# Side-chain changes in a minibinder against a putative antitoxin

The target was a putative toxin-antitoxin system antitoxin component (TIGR02293 family) from Pseudomonadaceae.

Target sequence: MFTDIFREDAYRTYRLRLEVILHIPIRASDQDIHDLIEAGFPASIVDKLCDNGIISIEARDLIIPLKTLKTRLMLSQRLTVDESDRLFRVAHITAMAGVLFGDSEKAENWLTKSKFRFSDKSPIAMLSTIQGTRRVEEMLVQVAEGLVF

Starting binder sequence: MVDRREVERAKRRLRRLYRRKYRRFRAAYRATGSKRIFLRGFTLARNYHRIMALLDRLIREGDFELAIRYIEEFFEYIRNYKI

The two are predicted to dock like this:
Amino acid sequence: MFTDIFREDAYRTYRLRLEVILHIPIRASDQDIHDLIEAGFPASIVDKLCDNGIISIEARDLIIPLKTLKTRLMLSQRLTVDESDRLFRVAHITAMAGVLFGDSEKAENWLTKSKFRFSDKSPIAMLSTIQGTRRVEEMLVQVAEGLVF
Amino acid sequence: MVDRREVERAKRRLRRLYRRKYRRFRAAYRATGSKRIFLRGFTLARNYHRIMALLDRLIREGDFELAIRYIEEFFEYIRNYKI
Repeated sequence: MFTDIFREDAYRTYRLRLEVILHIPIRASDQDIHDLIEAGFPASIVDKLCDNGIISIEARDLIIPLKTLKTRLMLSQRLTVDESDRLFRVAHITAMAGVLFGDSEKAENWLTKSKFRFSDKSPIAMLSTIQGTRRVEEMLVQVAEGLVF
Repeated sequence: MVDRREVERAKRRLRRLYRRKYRRFRAAYRATGSKRIFLRGFTLARNYHRIMALLDRLIREGDFELAIRYIEEFFEYIRNYKI
């Protein structure tokens, strides 16, 4: 006898969340994802994510300044590589937190609140660098392990 | 007939198996930084703690035969759960 408890796969759910957020196919390899970032995501993704409440205004501004975003939308331009890499980091951490907390609202609340560990910066603010993103990942791991032990 | 002592012995055996497998996932994650490996390890840990909570409830209710069946199913789950 096997219960529904054992059917959920956190990695599959994470990839489904990435697909919803960024339209990255579930089967996309790491190389495919790199190629998508290098090509640049459509600027409209950032606008839609913020309008739908999936990312905060703080996250949008970390990815791309509002004035620049509006220009890209007007000219039908894609995000730059750097803007797309920041968008991917935000999407990755948002998806990861959503899976670990089991709730998008809880994940957003956690991601936007200041943390003493981050010198009173939010986890979102830490995503400006790869090193900060690693620190957020490590904290998410510790929180998840603390909840299950 | 299955009794509480038998279930508790099986739970301890399950805990040891889980800890050994989870350490392998953590070691692999530290070595690679792979998000896939981390999230598969998280799935294992979450499922383990969910099954342990269910087993504790079944033990309180005296449903020892169902508890043993769930432990055996989770043994099989862990055995087949690869990095």

All structures and binding outcomes here were computed, and none was measured experimentally.

## 1. Position 42

The first step changed binder phenylalanine 42 to methionine in helix 2, where the ring had rested against target Ala10, Leu100 and Ala144. Computed binding went down sharply, and the starting design remained the incumbent. No reliable complex emerged, suggesting that a flexible chain could not replace a broad ring on this nonpolar patch.

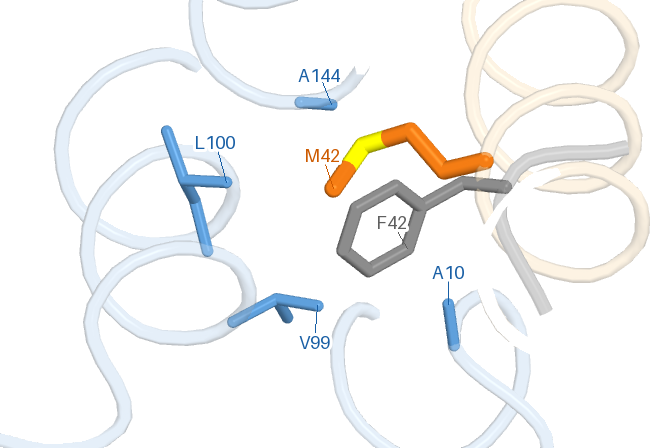
Phenylalanine 42 (gray) to methionine (orange), with target Ala10, Val99, Leu100 and Ala144 (blue). Throughout, dashed lines are the polar contacts of just the one model drawn; a bond that most other predictions lack is treated as absent in the text.

## 2. Position 36

Arginine 36 to methionine altered a helix 2 residue lying against target Tyr11. Predicted binding was about the same, so the incumbent stayed. Methionine kept that contact, which apparently needed no positive charge, while binder Tyr18 and Arg26 reached target Phe149 and Glu145, respectively.

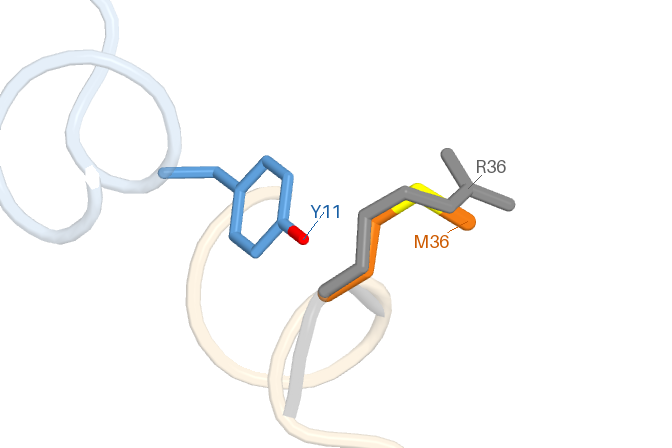
Arginine 36 to methionine, beside target Tyr11.

## 3. Position 47

Asparagine 47 to arginine lengthened a helix 2 side chain that touched target Phe6. The variant was a better predicted binder and became the incumbent. Arginine lay against target Ile5 and Phe6 and hydrogen-bonded to the backbone of Phe6 and Glu8, so its reach and hydrogen-bond donors probably both helped. Nearby, binder Ile51 moved from target Phe6 to Ile5, and binder Leu54 met target Met1 and Phe2.

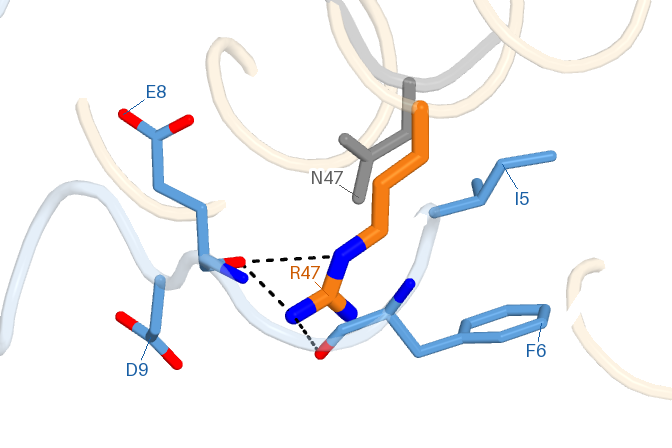
Asparagine 47 to arginine, with target Ile5, Phe6, Glu8 and Asp9.

## 4. Position 74

In helix 3, phenylalanine 74 to glutamine replaced a ring in contact with target Phe6. This was computed to be strongly unfavorable and was dropped. The binder could not be placed with confidence, perhaps because a polar amide made a poor partner for the target's ring.

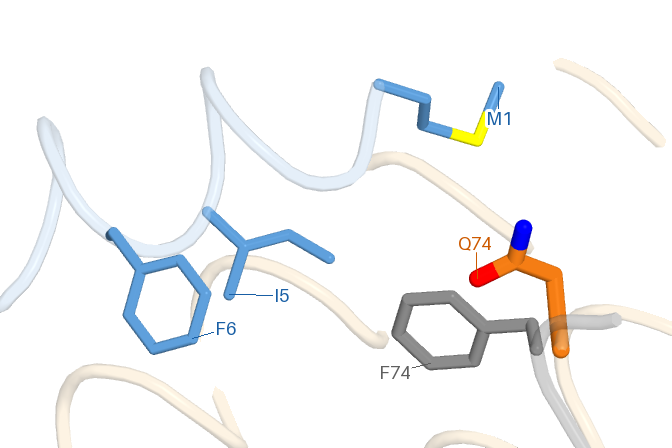
Phenylalanine 74 to glutamine, near target Met1, Ile5 and Phe6.

## 5. Positions 47, 57 and 73

This step combined arginine 47 to lysine, arginine 57 to methionine and glutamate 73 to arginine. In helix 2, Arg47 had engaged target Ile5, Phe6 and Glu8, and Arg57 had grazed target Met1; in helix 3, Glu73 had touched target Phe2.

The combination was predicted to bind far more weakly and was discarded. It gave no dependable bound structure. Lysine may have failed to reproduce arginine's backbone hydrogen bonds, but no single change could be blamed.

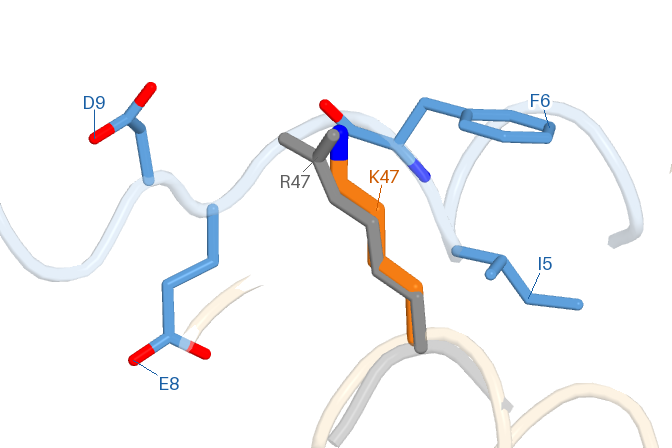
Arginine 47 to lysine, overlaid on the earlier design's pose, with target Ile5, Phe6, Glu8 and Asp9.

## 6. Position 74

Phenylalanine 74 to methionine returned to the helix 3 contact with target Phe6. Computed binding held roughly steady, and phenylalanine stayed. Methionine preserved the contact; set against glutamine, this suggested that the position needed nonpolar bulk but not necessarily a ring.

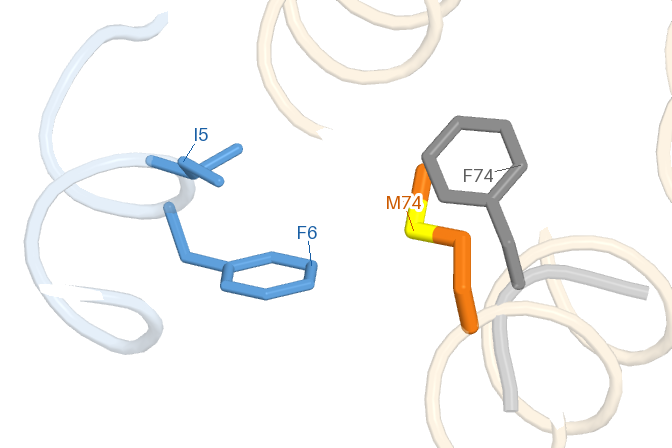
Phenylalanine 74 to methionine, beside target Ile5 and Phe6.

## 7. Positions 18, 35 and 42

Tyrosine 18 to phenylalanine, in helix 1, came with lysine 35 to isoleucine and phenylalanine 42 to tyrosine, in helix 2. In the incumbent, Tyr18 had no consistent partner, Lys35 touched target Tyr14, and Phe42 touched target Leu100, Ala144 and Val148.

Predicted to bind far more tightly, this variant became the incumbent. Binder Phe18 met target Phe149, binder Ile35 spanned target Tyr14, His92 and Met96, and binder Tyr42 added target Ala10 to the ring's existing contacts. Broader nonpolar packing was a plausible cause, although no change was tested alone.

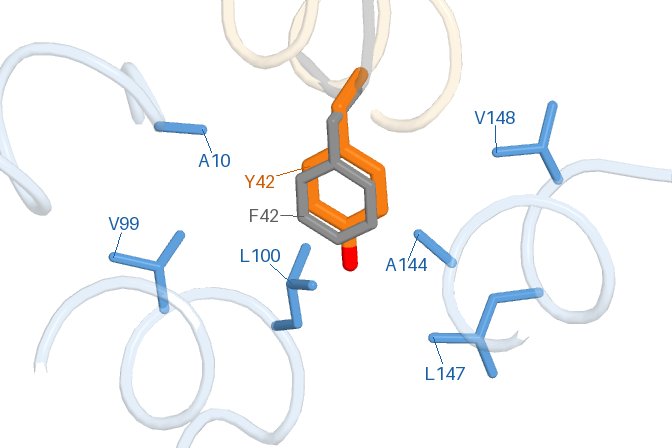
Phenylalanine 42 to tyrosine, among target Ala10, Val99, Leu100, Ala144, Leu147 and Val148.

## 8. Position 49

Histidine 49 to leucine replaced a helix 2 residue that only brushed target Val148. The change was expected neither to help nor to hurt and was not kept. Leucine settled more fully against that valine, but the contact seemed to contribute little.

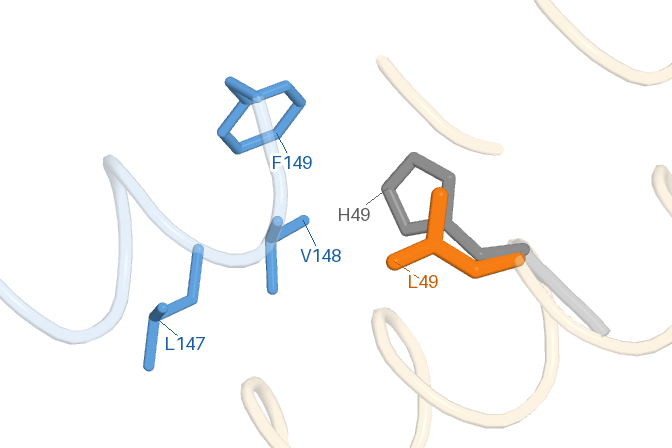
Histidine 49 to leucine, near target Leu147, Val148 and Phe149.

## 9. Position 47

Arginine 47 to phenylalanine exchanged the helix 2 residue that touched target Ile5 and Phe6 and bonded to the target backbone. The result was a much poorer predicted binder, so arginine stayed. The ring contacted target Phe2, Ile5 and Phe6 but made no hydrogen bonds; binder Leu54 also lost target Phe2, while binder Tyr22 gained target Glu145. Nonpolar contact apparently could not replace the backbone bonds.

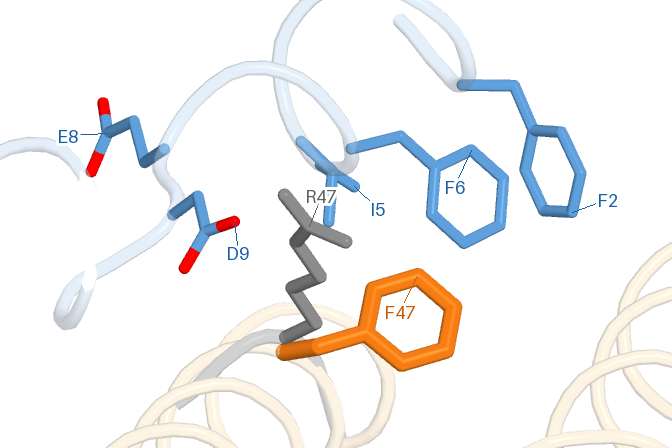
Arginine 47 to phenylalanine, with target Phe2, Ile5, Phe6, Glu8 and Asp9.

## 10. Positions 43, 46 and 54

Helix 2 received threonine 43 to valine, arginine 46 to lysine and leucine 54 to methionine. The old residues had made, respectively, a hydrogen bond to the backbone of target Ala10, a salt bridge with target Glu8 and contact with target Phe2.

Computed binding went down steeply, and the incumbent stood. Valine touched Ala10 without the hydrogen bond, lysine kept the salt bridge and reached target Val148, and methionine merely skimmed target Met1. Binder Tyr42 also lost target Ala10. Removing threonine's hydroxyl may have left a backbone group unpaired, though this was not isolated.

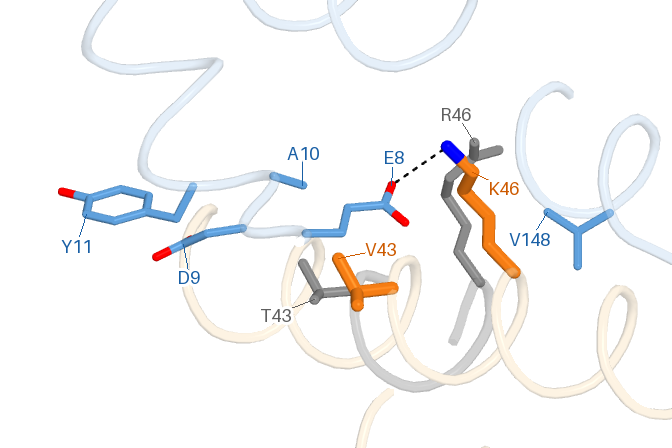
Threonine 43 to valine and arginine 46 to lysine, with target Glu8, Asp9, Ala10, Tyr11 and Val148.

## 11. Positions 38, 45 and 47

Phenylalanine 38 to arginine, alanine 45 to glutamate and arginine 47 to glycine came together in helix 2. Binder Phe38 had covered target Met96, Leu100 and Val141, binder Ala45 had touched target Val148, and binder Arg47 had held target Ile5, Phe6 and Glu8.

The set was expected to hurt binding greatly and was rejected. Of the ring's partners, the new arginine retained only Val141. Glutamate touched target Phe149 and Glu145, bringing negative charges together, and glycine lost the backbone bonds. Each could have contributed, and new bonds from binder Arg46 and Arg50 to the target backbone evidently did not compensate.

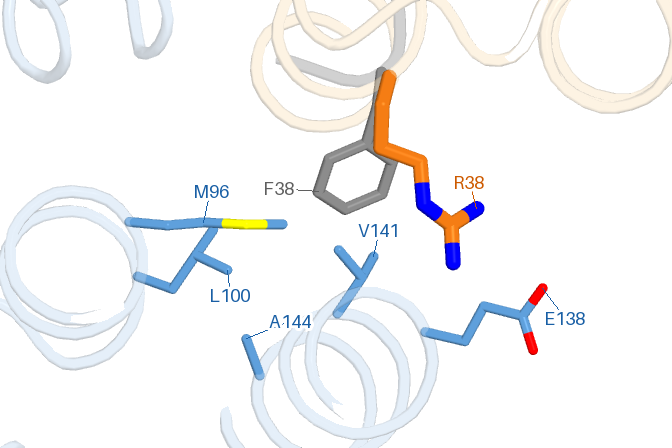
Phenylalanine 38 to arginine, among target Met96, Leu100, Glu138, Val141 and Ala144.

## 12. Position 35

Isoleucine 35 to valine shortened the helix 2 residue touching target Tyr14, His92 and Met96. Predicted binding hardly moved, and isoleucine was retained. Valine kept only the His92 contact, implying that the others were dispensable.

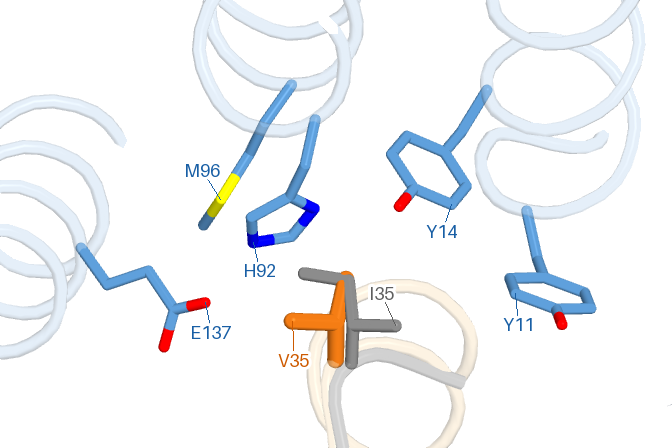
Isoleucine 35 to valine, with target Tyr11, Tyr14, His92, Met96 and Glu137.

## 13. Positions 39, 42 and 43

This step joined leucine 39 to valine, tyrosine 42 to leucine and threonine 43 to serine, all in helix 2. On the target, the original leucine had touched Ala10, Tyr11 and Tyr14, tyrosine had covered Ala10, Leu100, Ala144 and Val148, and threonine had bonded to the Ala10 backbone.

The variant was a poorer predicted binder and was set aside. The binder shifted: its Val39 lost target Tyr14, its Leu42 touched target Val99, Leu100 and Ala144, and its Ser43 lacked the hydrogen bond. The smaller side chains probably fitted less well, but their effects could not be separated.

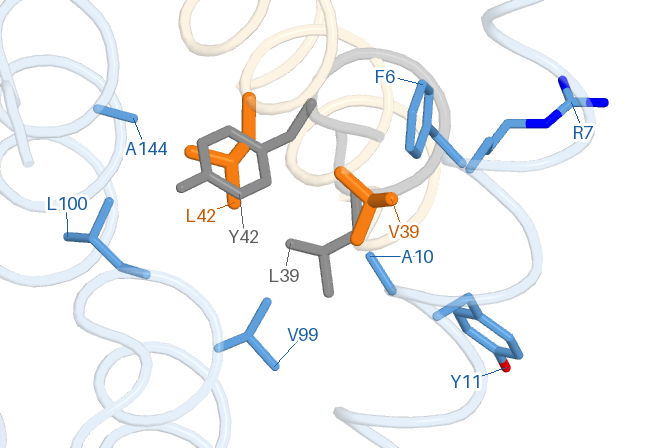
Tyrosine 42 to leucine and leucine 39 to valine, with target Phe6, Arg7, Ala10, Tyr11, Val99, Leu100 and Ala144.

## 14. Position 73

Glutamate 73 to tryptophan enlarged a helix 3 residue beside target Phe2. The change was computed to be about neutral and was not adopted. Tryptophan reached target Phe6 as well as Phe2, but binder Arg50 lost its salt bridge with target Glu8, possibly offsetting the gain.

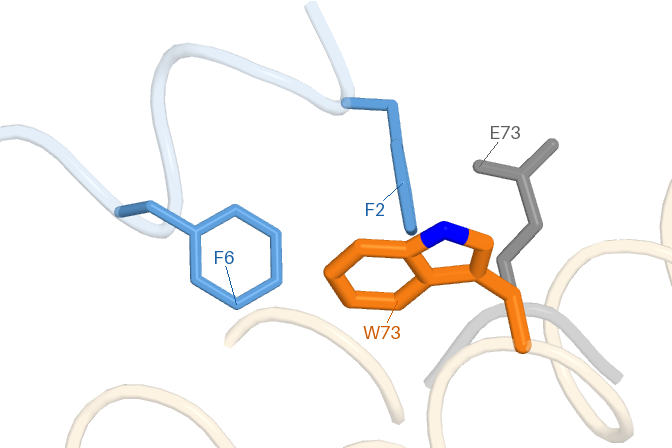
Glutamate 73 to tryptophan, beside target Phe2 and Phe6.

## 15. Position 36

Arginine 36 to lysine revisited the helix 2 contact with target Tyr11. The variant was predicted to bind about as tightly as the incumbent, which stayed. Lysine maintained the contact, as methionine had, suggesting that a long, flexible chain sufficed.

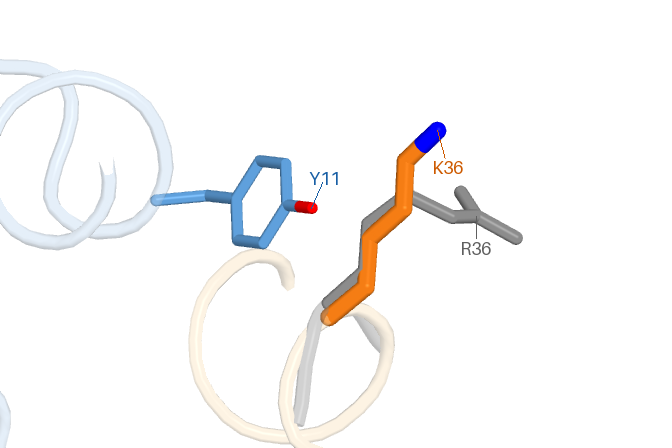
Arginine 36 to lysine, beside target Tyr11.

## 16. Position 70

Tyrosine 70 to aspartate replaced a helix 3 ring resting against target Phe2. Computed binding was essentially unchanged, leaving the incumbent in place. Aspartate still touched that residue, while binder Arg46 and Phe74 gained packing with target Glu8 and Ile5, respectively. The ring therefore seemed inessential.

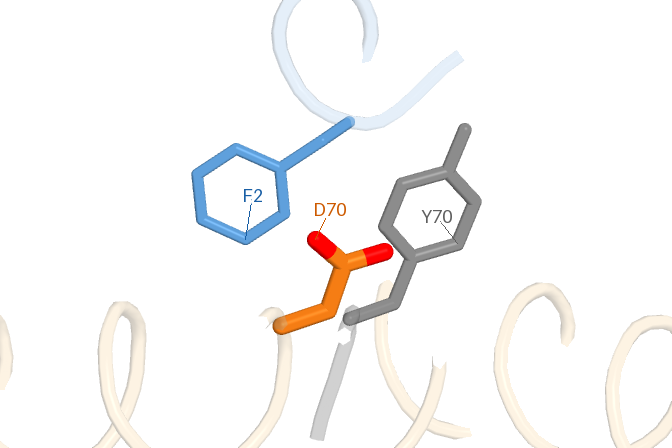
Tyrosine 70 to aspartate, beside target Phe2.

## The final design and what the predictions favored

The best design came from step 7 and was a far better predicted binder than the start. It carried tyrosine 18 to phenylalanine, lysine 35 to isoleucine, phenylalanine 42 to tyrosine and asparagine 47 to arginine.

Final binder sequence: MVDRREVERAKRRLRRLFRRKYRRFRAAYRATGSIRIFLRGYTLARRYHRIMALLDRLIREGDFELAIRYIEEFFEYIRNYKI

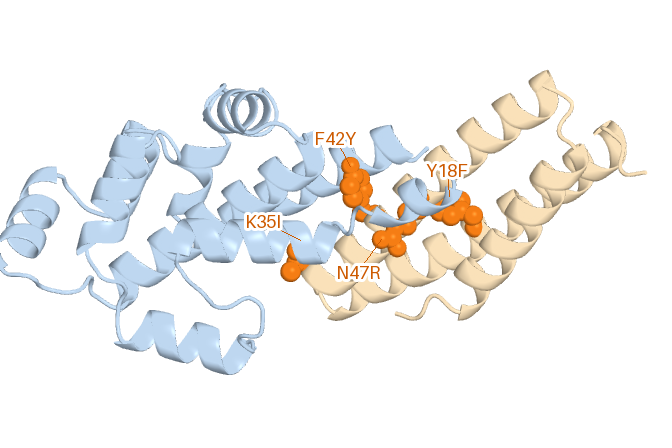
The final complex, with the target pale blue, the binder pale orange and side chains differing from the start as orange spheres.

Binder helix 2 carried most of the modelled interface. The clearest evidence, from single changes, favored arginine at binder position 47, bonding to the backbone of target Phe6 and Glu8; an aromatic ring at 42, against target Leu100 and Ala144; and a sizeable nonpolar residue at 74 in helix 3, against target Phe6.

Combined changes gave less certain support to binder Phe18, Phe38 and Leu39 as nonpolar contacts, a branched nonpolar residue at 35, and Thr43 as a partner for the target's Ala10 backbone. Binder positions 36, 49, 70 and 73 tolerated the single changes tried without predicted gain.

The predictions disfavored methionine at binder position 42, polar glutamine at 74 and, more tentatively, a positive charge at 38 or a negative one at 45, near target Glu145. Overall, they favored covering the target's nonpolar patches while preserving the hydrogen bonds to its backbone.